The target is a DUF1801 domain-containing protein from Pseudomonadota, possibly a single domain of it: MRSKLLSLRELIYRTAAETDGVGGLEETLKWGEPAYLTTNKSGSTIRLGWKKSAPSQCALYFHCQTNLIETFRTLFPNEFKFEGNRAIVFEEVAPLPMDSLAFCIAAALTYHHNKAVSRKVC

The starting binder is a nanobody (VHH) of 121 residues: EVQLVESGGGLVQPGGSLRLSCAASGFEISDSILAWYRQAPGKGRELVAGISAHGYTYYADSVKGRFTISRDNAKNTLYLQMNSLRPEDTAVYYCAAILFDGGDSSTTFHWGQGTLVTVSS

A model of the two together, with the target as the first chain:
Amino acid sequence: MRSKLLSLRELIYRTAAETDGVGGLEETLKWGEPAYLTTNKSGSTIRLGWKKSAPSQCALYFHCQTNLIETFRTLFPNEFKFEGNRAIVFEEVAPLPMDSLAFCIAAALTYHHNKAVSRKVC
Amino acid sequence: EVQLVESGGGLVQPGGSLRLSCAASGFEISDSILAWYRQAPGKGRELVAGISAHGYTYYADSVKGRFTISRDNAKNTLYLQMNSLRPEDTAVYYCAAILFDGGDSSTTFHWGQGTLVTVSS
Repeated sequence: MRSKLLSLRELIYRTAAETDGVGGLEETLKWGEPAYLTTNKSGSTIRLGWKKSAPSQCALYFHCQTNLIETFRTLFPNEFKFEGNRAIVFEEVAPLPMDSLAFCIAAALTYHHNKAVSRKVC
Repeated sequence: EVQLVESGGGLVQPGGSLRLSCAASGFEISDSILAWYRQAPGKGRELVAGISAHGYTYYADSVKGRFTISRDNAKNTLYLQMNSLRPEDTAVYYCAAILFDGGDSSTTFHWGQGTLVTVSS
């Protein structure tokens, strides 16, 4: 599982570097799990976590007040395993769909574009 | 009113090229995720290519190296350059736009009417 989590982390940083307008990332730990924030406020927070209740799985988590998971489900209906409106879930043994996943990460890192308030409540 | 109008479809021989255009009105494409989808007869609609507001691109494996998605923000137009066309590329091609305006996710996904591409000997 550590190798998969490191691959996801590397993809987050690589995608940030390849995406205009993102700039730097801040990695912070919340309850032992990394969260990735854009220092220039261009995007929504991405969290990366190992699923203790399903030890063969890990996940990328997106802020529930965004429409990101709904958007990704519509863009990529057969590419990912989604969990609620918060997560893309990965199996340890399955290869990562790098191109579609990088697109999703880029969308999250550039999500914030105005002062509008989300209508969803977590 | 948000509108997307595709053009540039037609009949082409295998190995040929076409350039699809999608003219947008009612919003600025510079603020959008844009995508091309296609639907072959009897099949579901599939994502072909996408481009983020900041220029990050995605291509389905079946079209990598052959298709190029691009945008012209001054003309408010999305393009799909299709090279080395194959019979399996025959489909109705749809332009799509996703607006991140910070609230109502159910209203942000917009579709064009489609343009037919036929690749046949």

The site is a largely helical surface around target F103. The nanobody meets that ring with I33 from CDR1 and with S52, Y56 and Y58 from CDR2. In its framework, L47 rests against target F76 and K64 forms a salt bridge with target D99, while CDR3 covers target N67, T71, T74, L75 and Y111.

None of these binders has been made or tested, so all structures and outcomes are computed predictions. Numbering runs sequentially along each chain, not by an antibody scheme, and residues belong to the binder unless marked as the target's. Each design is built on and compared with the reference, the best design so far.

Q: Which way does predicted affinity move with G103Y and T108S, both in CDR3?

A: It stays about level, and the starting nanobody remains the reference. Position 103 grazes target S118 and R119 as glycine, and only the arginine as tyrosine. Neither residue at 108 makes a lasting contact. The added ring apparently finds no surface to bury itself against.

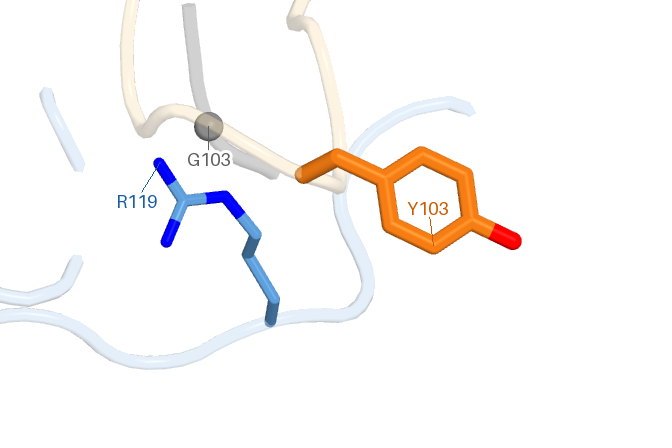
G103Y near target R119, with the old binder overlaid on the new pose, the old residue in gray, the new in orange and the target in blue. The close-ups each come from a single predicted structure, whose polar contacts are dashed; only those that persist from model to model count as bonds in the text.

Q: With S52T in CDR2, is modelled binding tightened or loosened?

A: Tightened, by the look of it, and this design becomes the reference. Serine touches target F103, while threonine also reaches target A106 and A107. Its extra methyl group probably fills a small nonpolar space along the helix. Elsewhere, the S105 backbone gains a hydrogen bond to target N67 and F109 meets target T71, although Y37 and Y56 lose their hydrogen bonds to the target and I98 leaves target L75.

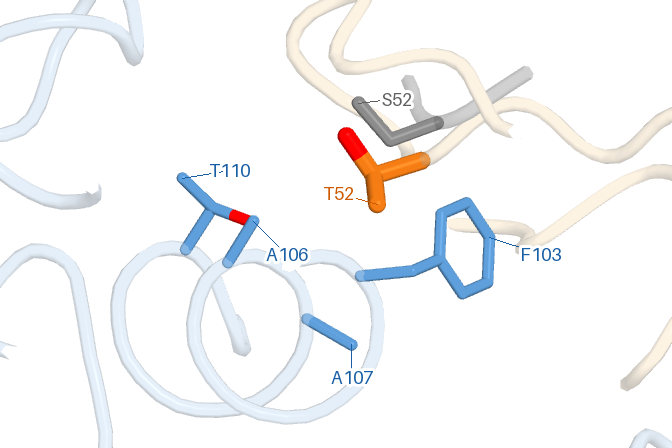
S52T with target F103, A106, A107 and T110.

Q: In brief, what is the expected effect of the CDR2 swaps H54R and T57W?

A: No real change in binding is expected, so neither is kept. Arginine retains histidine's contacts with target D20 and T110, adds a salt bridge to that aspartate and reaches target H113. Position 57 only skims target F103 before and after. An exposed salt bridge may gain little, because both charges already interact well with water.

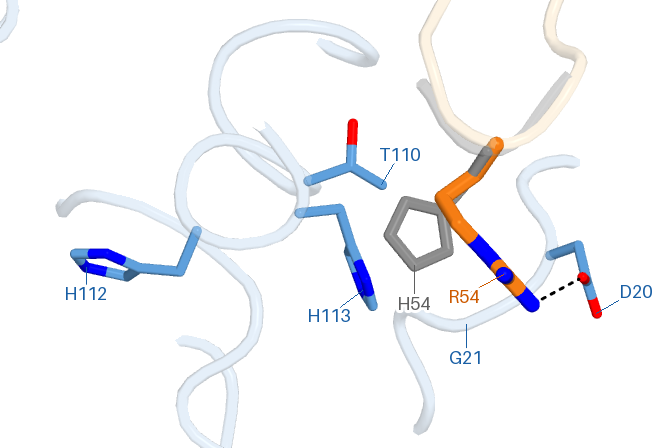
H54R with target D20, T110, H112 and H113.

Q: Do G50W in CDR2 and G102D in CDR3 sacrifice predicted binding strength?

A: Yes, a great deal, and the reference stands. G50 lies just within reach of target F103, and G102 of target A116 and V117. The new design cannot be placed reliably on the target, so its contacts are unknown. Tryptophan may be too bulky for the space at 50, but this pair cannot separate the two swaps.

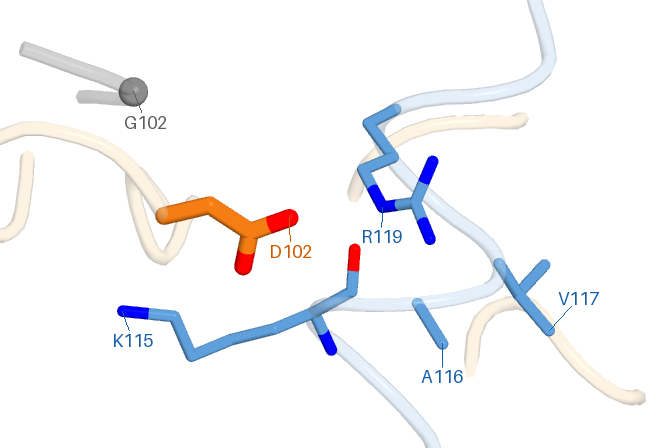
G102D with target K115, A116, V117 and R119.

Q: Assume Y56V is introduced in CDR2. Is binding predicted to drop?

A: Yes, it is predicted to drop, so tyrosine stays. Its ring spans target T15, T19, A102, F103 and A106, whereas valine reaches only target T19 and A106. T52 also loses touch with target A106. A short nonpolar side chain seems unable to replace the broad cover of the ring.

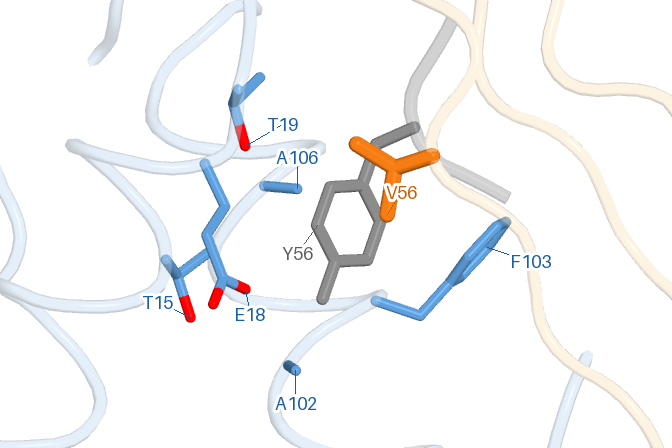
Y56V with target T15, E18, T19, A102, F103 and A106.

Q: In which direction does computed affinity move with H54V in CDR2 and F100L in CDR3?

A: Upward, and both swaps join S52T in the reference. Position 54 keeps target T110 and trades target D20 for target H113, while leucine at 100 lies against target Y111 as phenylalanine does. The pose shifts: D31 gains a hydrogen bond to target N114, I33 meets target L75, and the backbone hydrogen bond to target N67 passes from S105 to L99. T52 leaves target A106, and F109 leaves target L75. The smaller aliphatic side chains may let the nanobody settle better, though neither can be credited alone.

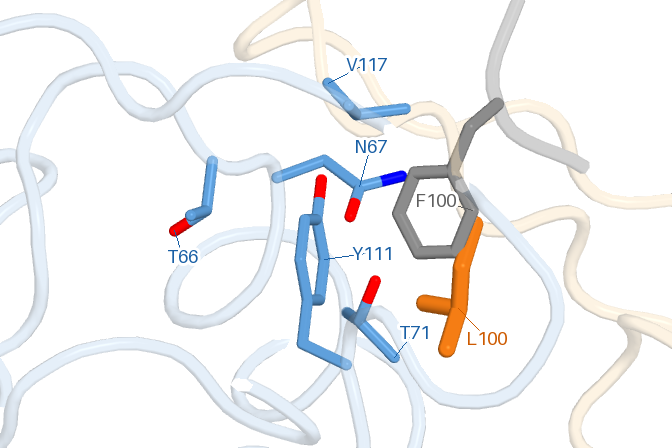
F100L with target T66, N67, T71, Y111 and V117.

Q: With G50E and Y58F in CDR2, is predicted binding tightened or loosened?

A: Loosened greatly, it appears, and both are discarded. Phenylalanine keeps tyrosine's contacts with target F76, D99, S100 and F103. Glutamate presses against target L75, F76 and F103, where glycine leaves room. Burying a charge among these nonpolar residues is the likelier cost, although losing the hydroxyl at 58 may contribute.

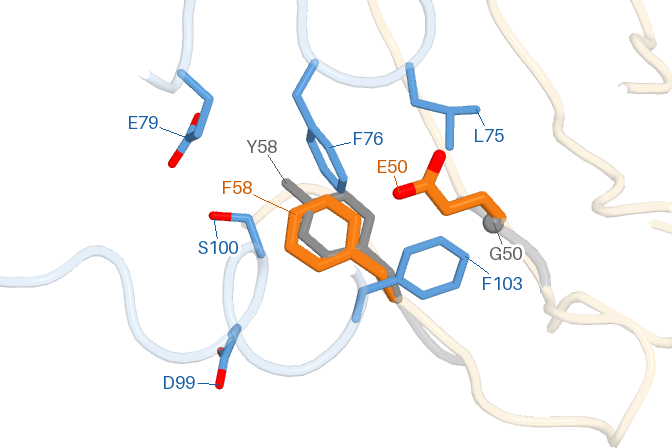
Y58F and G50E with target L75, F76, D99, S100 and F103.

Q: What effect on binding is expected from D31N in CDR1 and D104P in CDR3?

A: Essentially none is expected, and the reference is unchanged. Asparagine keeps the hydrogen bond to target N114, suggesting that this contact needs no charge. D104 hovers near target Q65, T66 and N67, while proline settles against target C64 and Q65 without evident benefit.

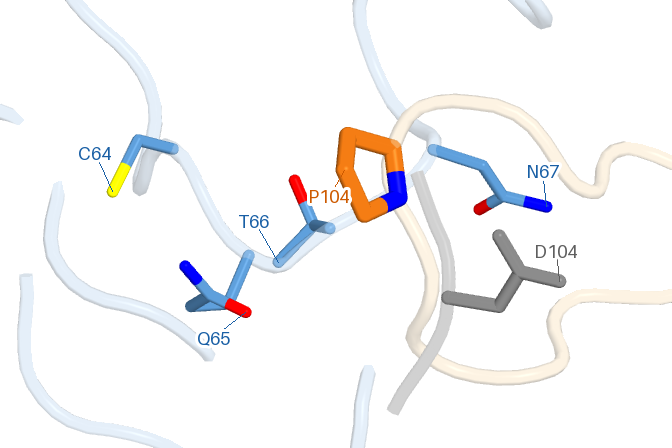
D104P with target C64, Q65, T66 and N67, the old binder overlaid on the new pose.

Q: Does T108F in CDR3 give up binding strength?

A: No, predicted strength is preserved, but without a gain the swap is not adopted. Neither threonine nor phenylalanine holds a contact with the target here, so the larger nonpolar surface presumably goes unused.

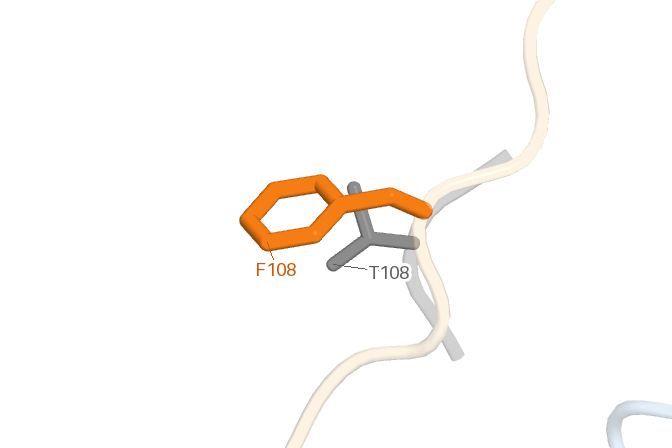
T108F, with no target residue near enough to be shown.

Q: Suppose CDR3 receives L100K and G102D. Is binding predicted to fall?

A: No, it is predicted to stay level, and the reference holds. Lysine keeps leucine's contact with target Y111, plausibly through its hydrocarbon stem. Position 102 loses its backbone hydrogen bond to that tyrosine, and I33 leaves target L75. Tolerance of G102D here points to G50W as the cause of the earlier large loss, though the backgrounds differ.

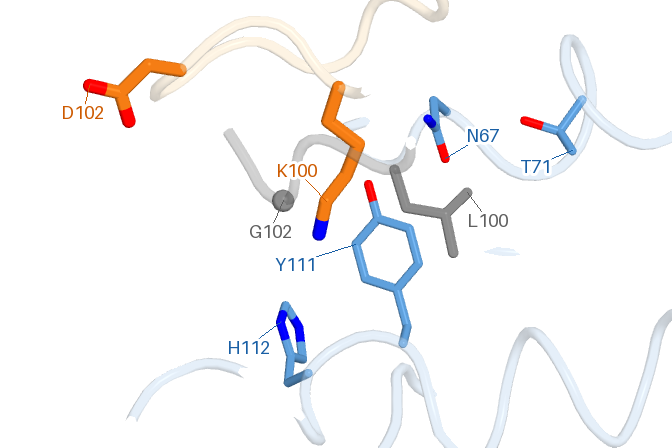
L100K and G102D with target N67, T71, Y111 and H112.

Q: Where does predicted affinity go with A53T in CDR2?

A: Nowhere much, so alanine remains. Alanine brushes target H113, and threonine also approaches target T110 and N114 without packing firmly. D31 loses its hydrogen bond to target N114 while S105 gains one to target N85, changes that may offset each other.

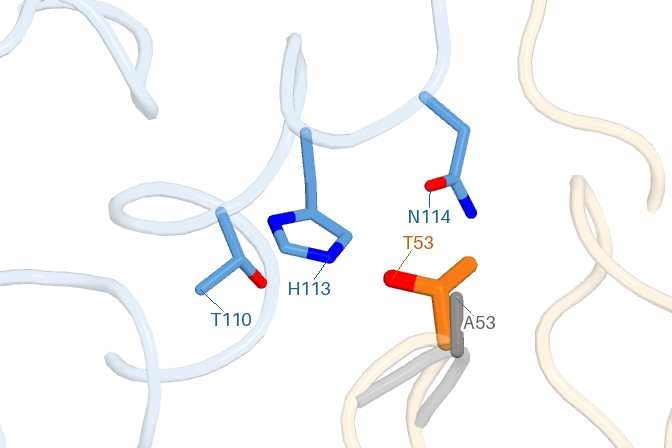
A53T with target T110, H113 and N114.

Q: Does S106E in CDR3 tighten or loosen modelled binding?

A: Seemingly neither, and the swap is set aside. Serine has only a glancing contact with target N67, while glutamate hydrogen-bonds to it through the backbone. The acidic side chain itself finds no partner, which may be why little changes.

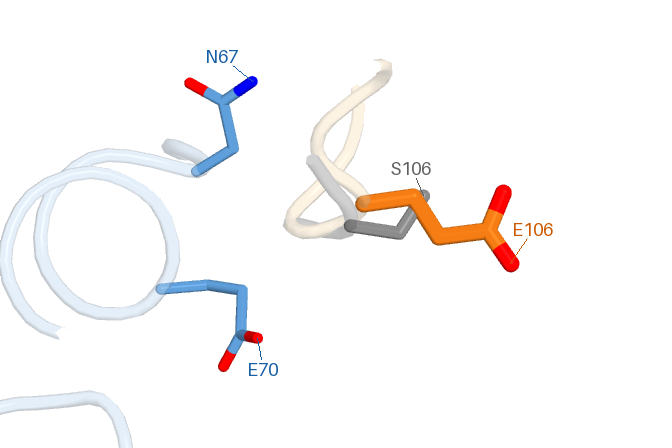
S106E with target N67 and E70.

Q: In short, how are A35F in CDR1 and L100N in CDR3 expected to affect binding?

A: They are expected to diminish it, and neither is carried forward. Alanine scarcely reaches target L75, whereas phenylalanine lies against target L75 and F103. However, I33 loses target L75, asparagine at 100 only skirts target Y111 and V117, and the L99 backbone loses its hydrogen bond to target N67. Crowding at 35, poorer packing at 100 or both could be responsible.

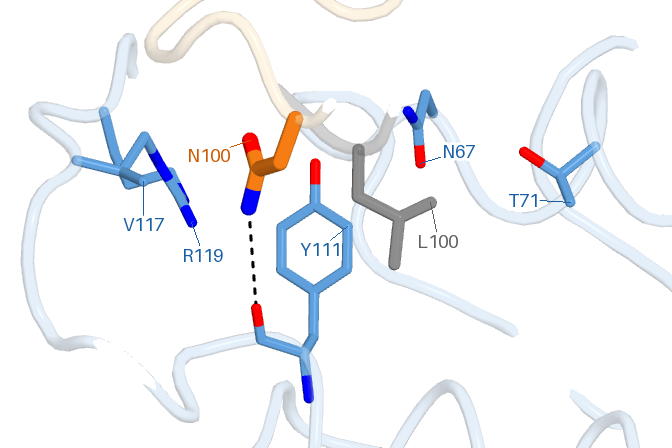
L100N with target N67, T71, Y111, V117 and R119.

Q: Is binding strength sacrificed by T107E in CDR3?

A: No, computed strength is about the same, and the reference stays. Threonine hydrogen-bonds to target N67 and T71 and leans on target E70. Glutamate keeps none of this, and I33 also parts from target L75. The contacts do not explain why these losses are tolerated.

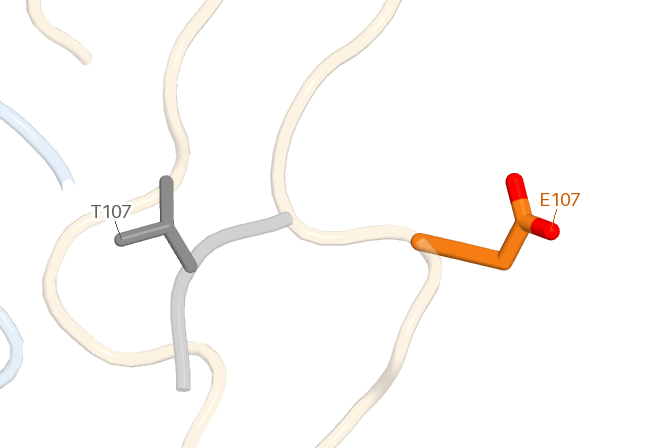
T107E, with the old binder overlaid on the new pose and no target residue close enough to draw.

Q: Assume V54Q and Y58I are made in CDR2. Is binding predicted to drop?

A: Yes, a drop is predicted, and both are rejected. Glutamine keeps target T110 but loses target H113, and D31 loses its hydrogen bond to target N114. Isoleucine still touches target F76, D99, S100 and F103, though a branched chain may fit there less well than a flat ring. Either swap could account for the decline.

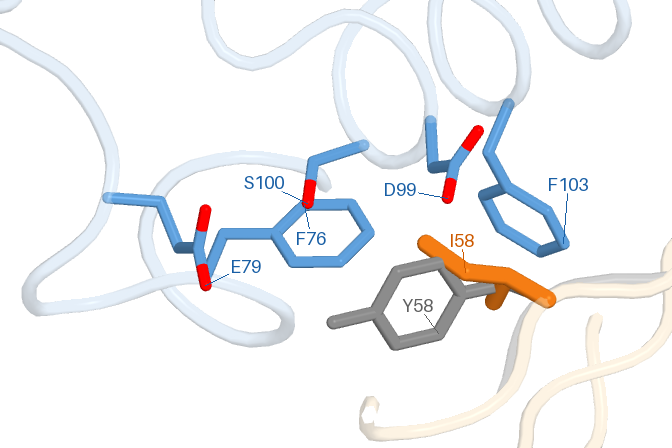
Y58I with target F76, E79, D99, S100 and F103.

Q: Which way does G102P in CDR3 move predicted affinity?

A: It stays put, as does the reference. Proline exchanges glycine's backbone hydrogen bond to target Y111 for contact with target K115, and Y56 reaches target E18. The loop seems to accept a rigid residue without profiting from it.

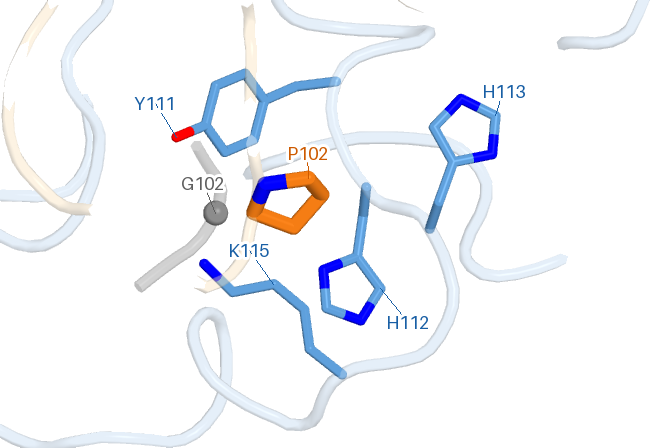
G102P with target Y111, H112, H113 and K115.

Q: With L99N in CDR3, is computed binding tighter or looser?

A: Apparently neither, so leucine is retained. Position 99 loses its backbone hydrogen bond to target N67 and now merely grazes it. T107 gains a hydrogen bond to the same residue, which may compensate.

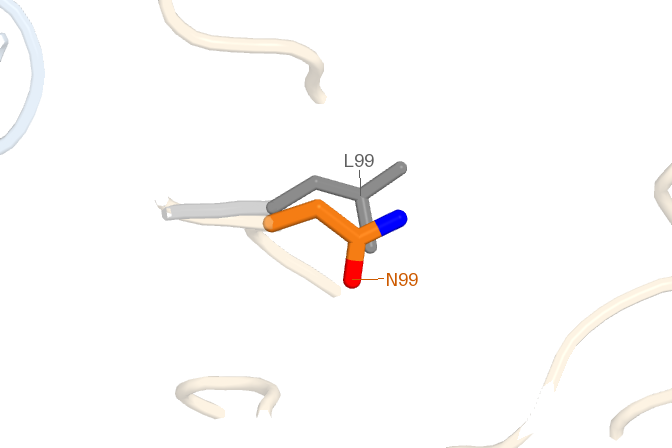
L99N, with no target residue within drawing distance.

Q: What is the expected effect of G102H in CDR3?

A: Binding is expected to be much the same, and the swap is not kept. In place of glycine's backbone hydrogen bond, histidine rests against target Y111 and K115 and hydrogen-bonds to target R119. Y56 gains target E18, while L99 loses its hydrogen bond to target N67. Extra contacts at this edge of the site seem to bring little net gain.

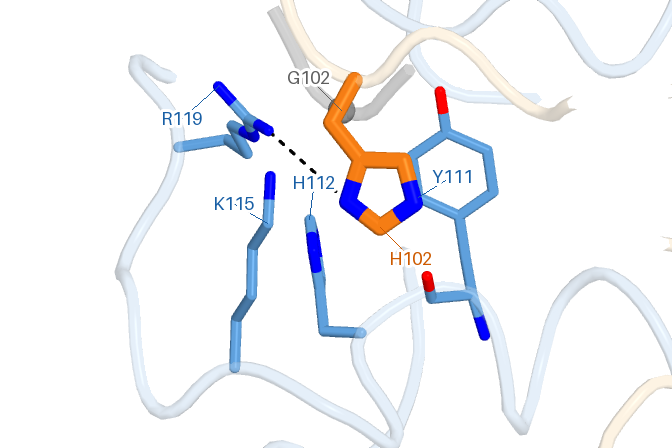
G102H with target Y111, H112, K115 and R119.

The best design overall carries S52T, H54V and F100L, has a confidently modelled interface and is predicted to bind far better than the starting nanobody: EVQLVESGGGLVQPGGSLRLSCAASGFEISDSILAWYRQAPGKGRELVAGITAVGYTYYADSVKGRFTISRDNAKNTLYLQMNSLRPEDTAVYYCAAILLDGGDSSTTFHWGQGTLVTVSS

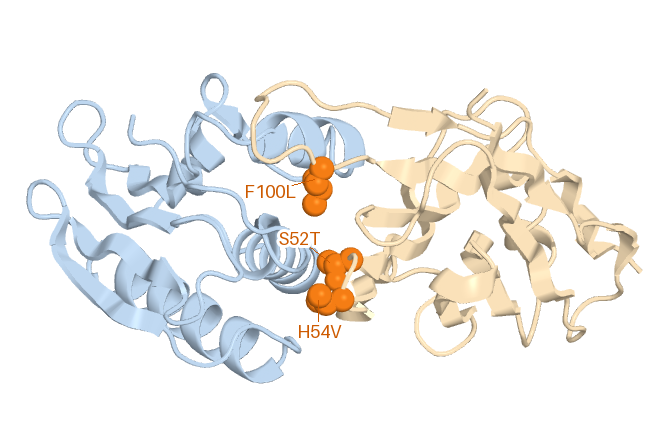
The whole final complex, with the target in pale blue, the binder in pale orange and the side chains changed by S52T, H54V and F100L as orange spheres.

The predictions favor a binder that closely covers the nonpolar patch formed by target L75, F76, F103, A106 and A107. CDR2 carries much of this interface, supported by I33, L47 and the salt bridge from K64 to target D99. The clearest preferences, each isolated by a single swap, are threonine over serine at 52 and tyrosine over valine at 56.

Paired swaps suggest, less firmly, a compact nonpolar residue such as valine at 54, an aromatic ring at 58, and a side chain at 100 with enough hydrocarbon to lie against target Y111, such as leucine.

The predictions also favor leaving glycine at 50, since both designs that put bulk or charge there fare far worse. Combining a large ring at 35 with a short polar residue at 100 is likewise best avoided. Positions 31, 53 and 57 and much of CDR3 tolerate the swaps tried, but new contacts around the rim bring no clear gain in predicted binding.